Reading a minibinder interface on S-adenosylmethionine decarboxylase

The target was the S-adenosylmethionine decarboxylase proenzyme from a Dehalococcoidia bacterium: MHLAIDGYGADSAKLSDETLVFRFLDEYPNVIGMTKVAAPQVYSYTGKVPDDWGVSGFVIIAESHISVHTFPDKGYLNIDIFSCNDFDISTSLDDVKAAFGVKGEVKTWTMDRSFDHATPREAYAGMVRERVFLSTARGSGDA

The starting design was a 65-residue minibinder: GRLSDREAREALFMVFDIVARFPDSEHQLRIAERMAERLIGQSSVHGEAVALHEFIRDLLEELSQ

A model of the two together, with the target as the first chain:
Amino acid sequence: MHLAIDGYGADSAKLSDETLVFRFLDEYPNVIGMTKVAAPQVYSYTGKVPDDWGVSGFVIIAESHISVHTFPDKGYLNIDIFSCNDFDISTSLDDVKAAFGVKGEVKTWTMDRSFDHATPREAYAGMVRERVFLSTARGSGDA
Amino acid sequence: GRLSDREAREALFMVFDIVARFPDSEHQLRIAERMAERLIGQSSVHGEAVALHEFIRDLLEELSQ
């Protein structure tokens, strides 16, 4: 299952707090019955557009991952939970709202990794997948 | 430490997922670029990380248009 969560109206100070994001990723796998493989990694970056900045982080778990992406000036965050096991979606939504101070709308959907390829940018994504696939499928006798 | 082969492949998937989900966000693409660059340094997924890093840089250049 690949669950995407979009939260709006979140607390900007929390969304910009790298330590808070790290602690969420460090602790939340245990809450949903998943086992971390390694410590979380957390990154911050500020783009050139004024409200295009924030924190991203992820933690690898035994069968998949959890990721967090924030846009503090927009009050927006995205959380992806990729798991081969079922987990309680409504409880996870409540946990996310509490952790990040989400006061606005919360949207969820099941995500397919394959997005609609309606634009050249999406076609580039498909091209990179093919290059990565061909690299990992290397065989002897390469001509 | 270093990532195992499976962990490195999962990290590559997360980099690609950023690109697929936030293709219009420079800050997300720059984070994806850094993640891919670190995988290059870990060698077990070098070729794949290089290819993905180059693709992310192409997307970043398109955003500046």
């Amino acid at each position: 299952m690949h669950l995407a969560i979009d939260g709006y109206g979140a607390d900007s100070a929390k969304l910009s707090d790298e330590t808070l994001v790290f602690r969420f990723l460090d602790e939340y796998p245990n809450v949903i019955g998943m086992t971390k493989v390694a410590a979380p990694q957390v990154y911050s970056y500020t783009g050139k557009v004024p409200d295009d900045w924030g924190v991203s982080g992820f933690v690898i778990i035994a069968e998949s991952h959890i990721s967090v992406h924030t846009f503090p000036d927009k009050g927006y965050l995205n959380i992806d939970i990729f798991s081969c096991n079922d987990f309680d979606i409504s409880t996870s939504l409540d946990d996310v709202k509490a952790a990040f101070g989400v006061k606005g709308e919360v949207k969820t959907w099941t995500m397919d990794r394959s997005f609609d390829h309606a634009t050249p940018r999406e076609a580039y994504a498909g091209m990179v997948r093919e290059r990565v696939f061909l690299s990992t499928a290397r065989g002897s006798g390469d001509a | 430490g270093r990532l195992s082969d499976r962990e490195a492949r999962e990290a590559l998937f997360m980099v690609f997922d950023i690109v697929a989900r936030f293709p219009d966000s420079e800050h997300q693409l720059r984070i994806a670029e850094r993640m891919a660059e670190r995988l290059i340094g870990q060698s077990s997924v070098h070729g794949e990380a290089v290819a993905l890093h180059e693709f992310i840089r192409d997307l970043l250049e398109e955003l500046s248009q």

The site centered on a sheet rich in aromatic residues. Binder helix 1 ran past target I60, H65 and F82, helix 2 lay on target Y43, Y45 and F71, and the turn between them met target D52. Helix 3 touched target Y124. Every structure and effect described here is a model-based prediction, untested by experiment. Each step changed the parent sequence, meaning the best design up to that point, and was compared with it.

Step 1 was E10L+F13Y+D24E+M35R. Binder E10 had hydrogen-bonded to target H65, F13 had rested against target H65 and F82, and M35 against target Y43 and F58; D24 had no regular partner. Once these changes were introduced, the predicted interaction weakened. No reliable pose emerged. Losing a hydrogen bond and putting a charge on a hydrophobic patch were both plausible costs.

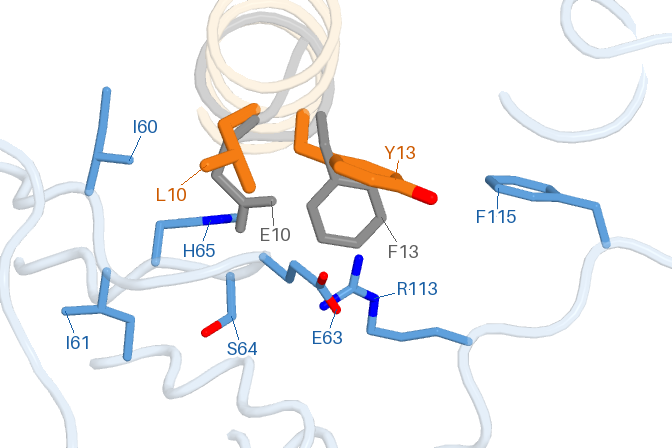
F13Y and E10L near target S64, H65 and R113, with old side chains gray, new ones orange and target residues blue. Only one of the repeated predictions is pictured each time, with dashes for its possible hydrogen bonds; the description keeps to bonds found in a majority of the models.

Step 2, E10F+M14Q, replaced the same binder glutamate along with M14, which had lain against target F58, I60 and H65. This variant was predicted to bind less strongly than the parent sequence, and could not be placed with confidence. Phenylalanine cannot supply glutamate's hydrogen bond, and glutamine may have been too polar for the surface under M14.

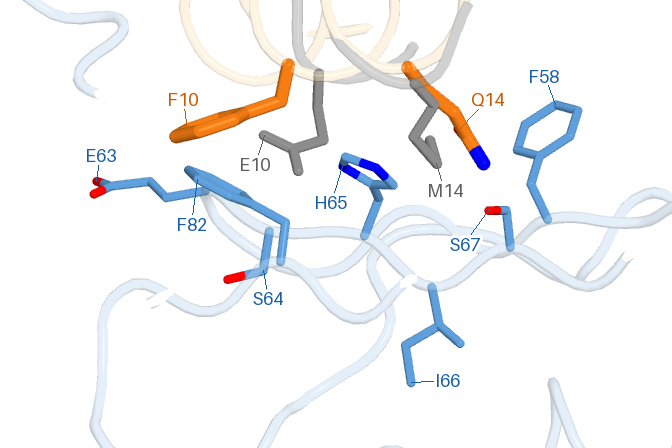
E10F and M14Q near target F58, S64 and H65.

Step 3 was F16D+R21H+D24Y+A51L. Of these binder residues, only R21 had steady contacts, a salt bridge to target D6 and packing against target W109. The computed effect on binding was strongly unfavorable, with no dependable pose. Histidine, shorter and mostly uncharged, probably could not keep the bridge, though the other changes could have contributed.

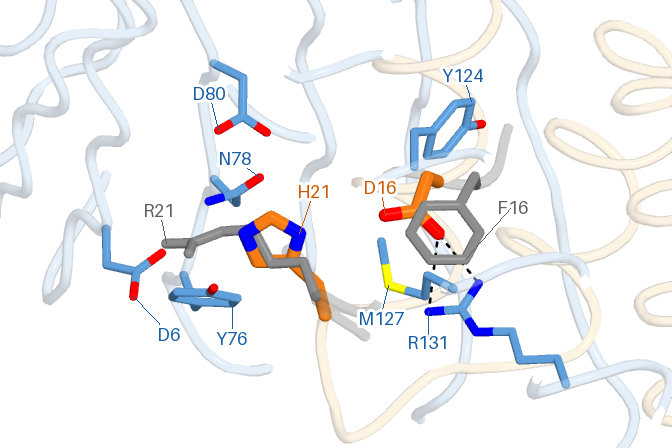
R21H and F16D near target D6, D80 and M127.

Step 4, P23N+L63Y, changed binder positions with no lasting hold on the target. As I read the prediction, it made little difference to binding. Binder Y63 only grazed target D52, and fresh helix 1 contacts with target P120, M127 and R131 brought no evident benefit.

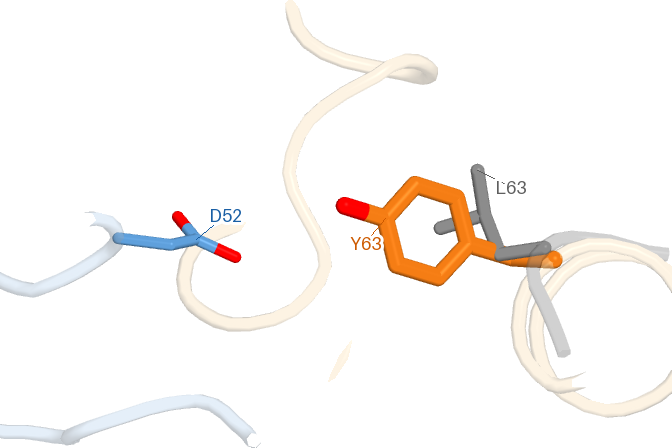
L63Y near target D52, with the old binder laid onto the new pose.

Step 5 was D17S+H27Y. Binder D17 had sat near the like charge of target D80. Binder H27 had nestled among target Y45, D52, W53, G54 and F71, hydrogen-bonding to D52 and the nearby backbone. With both changes in, the modelled interaction strengthened greatly, and this became the parent sequence. The pose shifted. Binder Y27 kept the same packing partners and hydrogen-bonded to target S56 and the backbone of V55 and T70, while S17 hardly reached target D80. Relief from repulsion and a longer aromatic side chain with a polar tip could each have helped; neither was tested alone.

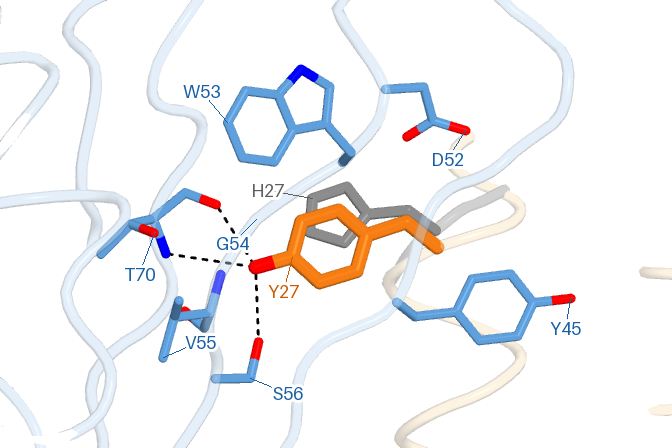
H27Y among target Y45, D52, W53, V55, S56 and T70.

Step 6 was I31V+S64D. Binder I31 had leaned on target Y43 and S56, while binder S64 had no stable contact. Predicted binding was about as strong as in the parent sequence. The smaller valine kept both partners, and binder D64 formed a salt bridge with target K48, though binder R38 lost its hydrogen bond to target Y43. Exposed salt bridges often add little, because water already satisfies both charges.

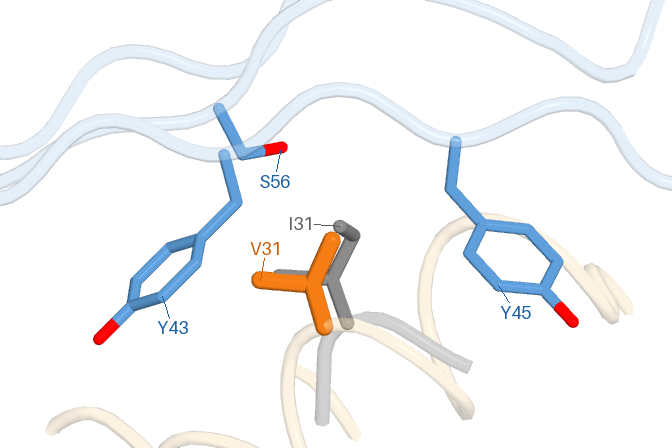
I31V beside target Y43, Y45 and S56.

Step 7, R38Q+S64D, combined that aspartate with a change at binder R38, which had hydrogen-bonded to target Q41 and Y43. The computed effect was essentially nil. Binder Q38 only brushed those residues, and the bridge to target K48 reappeared. Arginine seemed dispensable here, unless the bridge masked a loss.

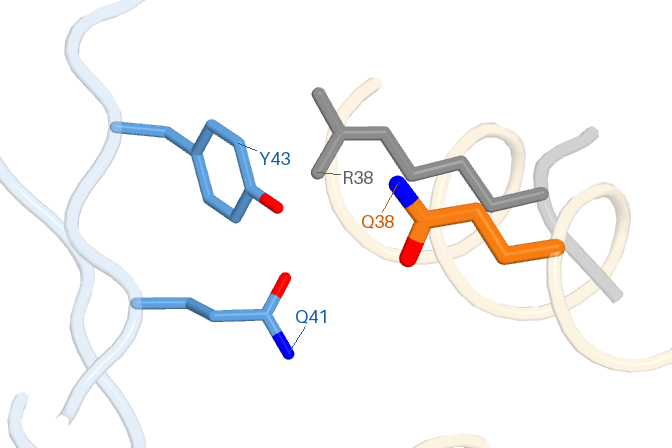
R38Q beside target Q41 and Y43.

Step 8 was F22M+E26R+R34W+D58E. Binder F22 had sat against target H69, F71, Y76 and N78. E26 had touched target Y45 and G47 and hydrogen-bonded to the K48 backbone, despite lying near acidic D52. Binder R34 had rested on target Y43, and D58 had no steady partner. I read the prediction as a large loss for binding. Without a trustworthy pose the cause stayed open, but losing the ring at 22 and reversing the charge at 26 were both candidates.

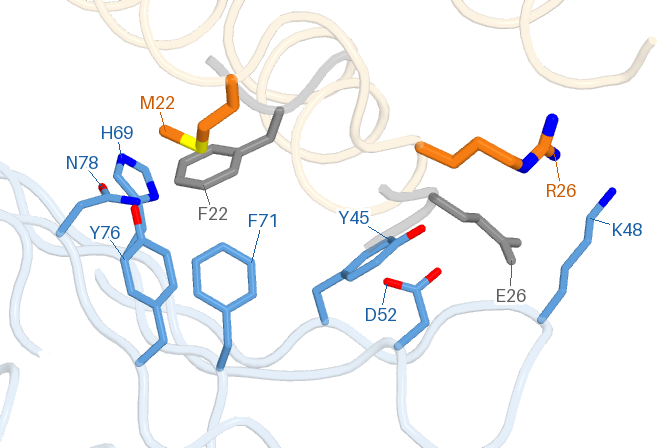
F22M and E26R near target Y45, K48, D52, F71 and Y76.

Step 9 was R6L+E10F+Y27M+F55W. Binder R6 had formed a salt bridge with target E63, E10 had hydrogen-bonded to target H65, and Y27 had filled the pocket by target W53; F55 had no consistent contact. Once these changes were made, the predicted interaction weakened sharply. In a shifted pose, the salt bridge and the hydrogen bonds from positions 10 and 27 were gone. Binder M27 still touched target Y45, W53 and G54, but no longer F71. Hydrophobic contact apparently could not replace the polar pairings.

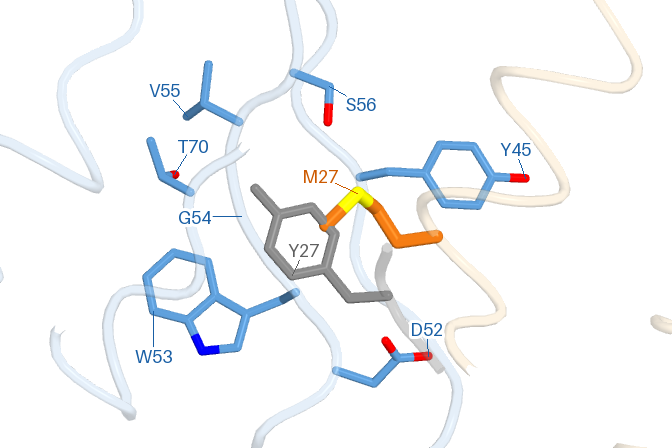
Y27M among target Y45, W53, G54, S56 and T70.

Step 10 was F13D+E26L. Binder F13 had no steady contact in this parent sequence, while E26 had lain along target Y45, G47 and K48. The variant was expected to bind far less strongly. The pose moved, binder L26 retained only a backbone hydrogen bond to target D52, and D13 skimmed target H65 and R121. Leucine removed a like-charge pairing but also gave up glutamate's hold on the loop, which may have mattered more. The new charge at 13 was another suspect.

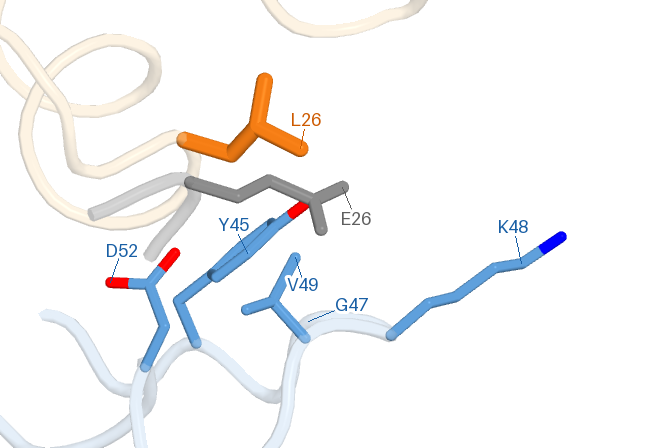
E26L beside target Y45, G47, K48 and D52.

Step 11 was L12R+S25A. Binder L12 had no regular target partner, and S25 had hydrogen-bonded to target D52. The modelled effect on binding was very unfavorable, and no convincing pose was found. Alanine lacks serine's hydroxyl, but arginine at 12 might also have disturbed the binder's own helix packing.

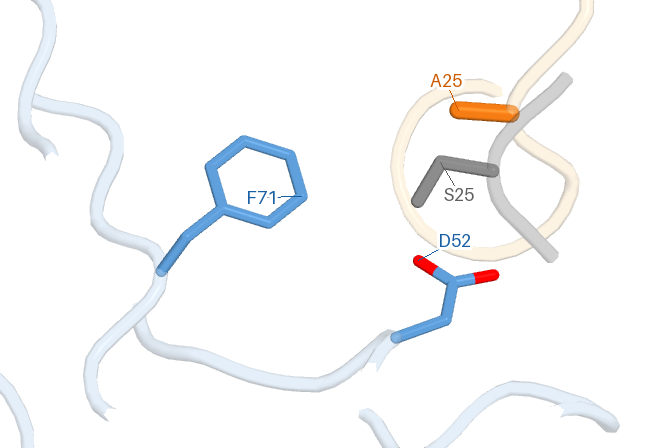
S25A near target D52 and F71.

Step 12 was E7Q+L52M. Binder E7 had rested on target V37 and I60, and L52 had no persistent contact. To my eye, predicted binding was about unchanged. Binder Q7 kept both partners, suggesting that this packing did not need a charge. Binder M52 reached target P120 as F16 lost it.

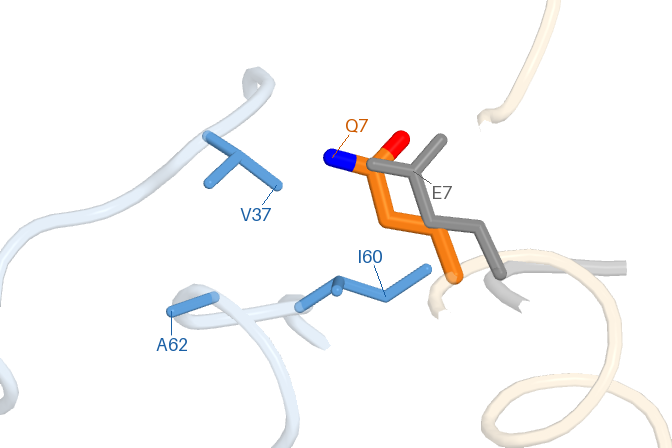
E7Q beside target V37, I60 and A62.

Step 13 was E7Q+A11V+R38Q+D58R. Binder E7 had lain against target V37 and I60, A11 had just reached I60, R38 had hydrogen-bonded to target Q41 and Y43, and D58 had no fixed partner. With this set introduced, the computed interaction strengthened markedly, giving a new parent sequence. Binder Q7 kept its packing and Q38 the hydrogen bonds, V11 lightly touched target F58 and I60, and R58 found no steady contact. Elsewhere, binder P23 met target R131 and M14 lost target I60. These modest differences did not explain the gain. E7Q and R38Q had appeared in neutral pairs, which pointed tentatively to A11V, D58R or the combination.

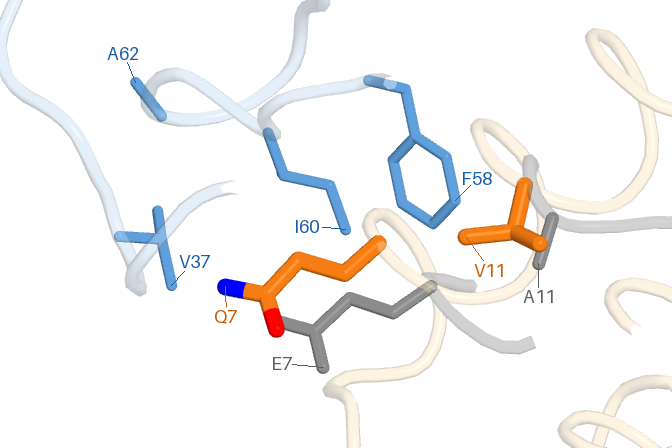
E7Q and A11V near target V37, F58 and I60.

Step 14 was E10D+F13K+Y27S+Q28L. In the new parent sequence, binder E10 had paired with target H65 and R113, and F13 had nestled against target H65, F82, M111 and R113. Binder Y27 had occupied its pocket, with Q28 hydrogen-bonded to target S56 and H69. Predicted binding fell far below that of the parent sequence, leaving no credible pose. Serine was probably too small for the pocket, leucine lacked the amide, and lysine brought a positive charge toward target R113, so no single change could be blamed.

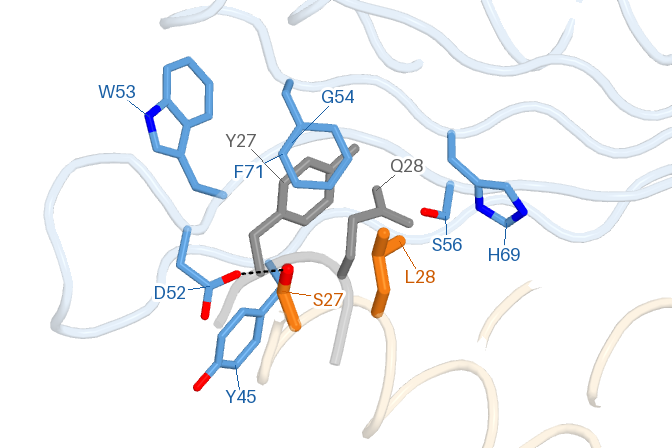
Y27S and Q28L near target Y45, W53, S56, H69 and F71.

Step 15, F13A+Y27R, replaced the binder rings that had sat against target F82 and in the W53 pocket. Its computed effect was heavily unfavorable. The binder shifted, A13 touched only target P120, and E10 lost its hydrogen bond to target H65. Binder R27 gained a salt bridge with target D52 but lost the hydrogen bond to S56 and the packing on W53 and G54. A charge pair apparently could not make up for the missing rings.

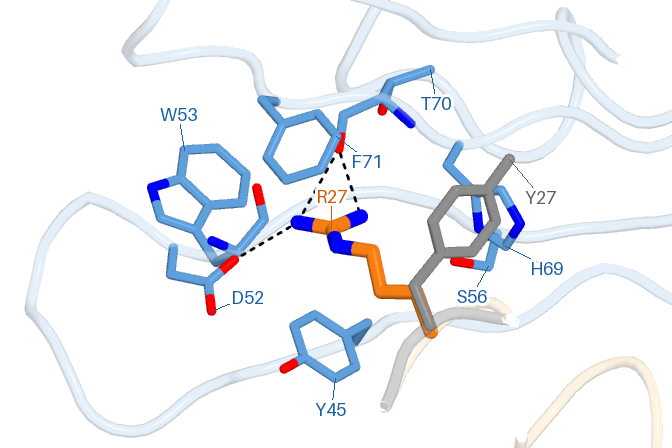
Y27R near target D52, W53, S56 and F71, with the old binder laid onto the new pose.

Step 16 was F22T+E26Q. Binder F22 had covered target F71, Y76 and N78, and E26 had hydrogen-bonded to target Y45 and the K48 backbone. I took the prediction as a plain loss for binding. Binder T22 scarcely reached target F71, and Q26 kept the backbone bonds but lost target Y45. Binder R21 also slipped off target W109. The lost aromatic contacts probably outweighed any relief of repulsion near target D52.

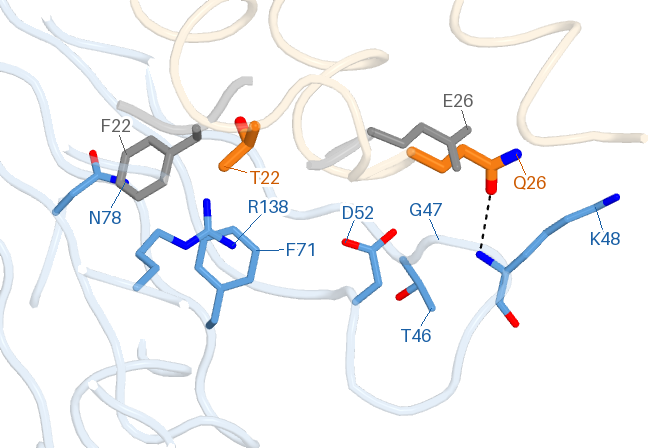
E26Q and F22T near target G47, K48, D52, F71 and N78.

Step 17 was A51P+R58E. Binder A51 had lightly touched target P120 and Y124, and R58 had no steady partner. After these changes, the predicted interaction weakened greatly. Binder E58 gained a salt bridge with target R121, but P51 made no lasting contact and E26 lost target Y45. Proline lacks the backbone NH that a helix needs and may have distorted helix 3, although the charge reversal could also have mattered.

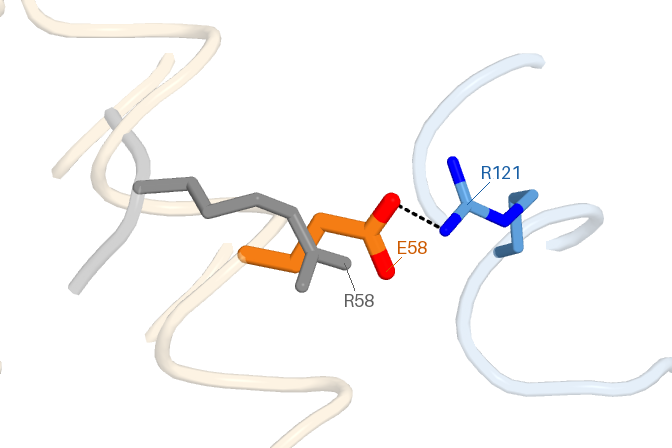
R58E near target R121, with the old binder laid onto the new pose.

The best design overall came from step 13 and carried E7Q+A11V+D17S+H27Y+R38Q+D58R. It had a confidently modelled interface and was predicted to bind far better than the start: GRLSDRQAREVLFMVFSIVARFPDSEYQLRIAERMAEQLIGQSSVHGEAVALHEFIRRLLEELSQ

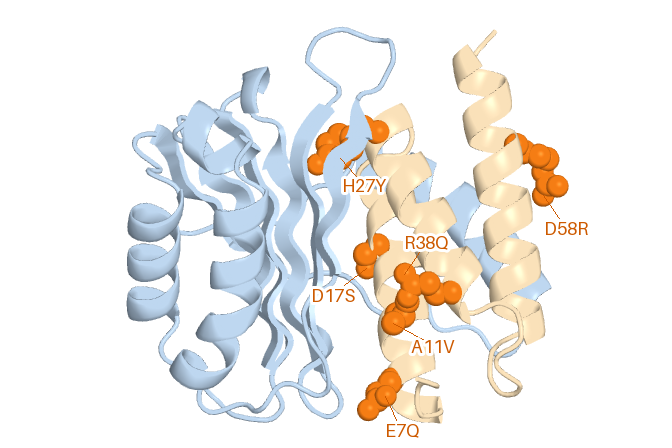
The final complex, with the target pale blue, the binder pale orange and side chains that differ from the start as orange spheres.

Since changes always came in groups, the preferences at single positions remained inferences. The predictions favored an interface built around the binder's turn and the start of helix 2: tyrosine at 27 for the pocket lined by target Y45, W53 and F71, phenylalanine at 22 against target F71 and Y76, and hydrogen-bonding S25, E26 and Q28 for target D52, Y45 and S56, respectively. Along helix 1, they favored acidic E10 by target H65 and R113, basic R6 and R21 by target E63 and D6, hydrophobic F13 and M14 by target F82 and F58, and a small neutral residue at 17, facing target D80. Binder M35 also suited target F58, and the best design had valine at 11 and arginine at 58, for reasons the contacts left unclear. Binder positions 7, 31, 38 and 64 appeared more forgiving. The predictions argued against removing the rings at 13, 22 and 27, trading polar pairings for hydrophobic bulk, placing proline within helix 3, or counting on a new salt bridge at the rim to improve binding.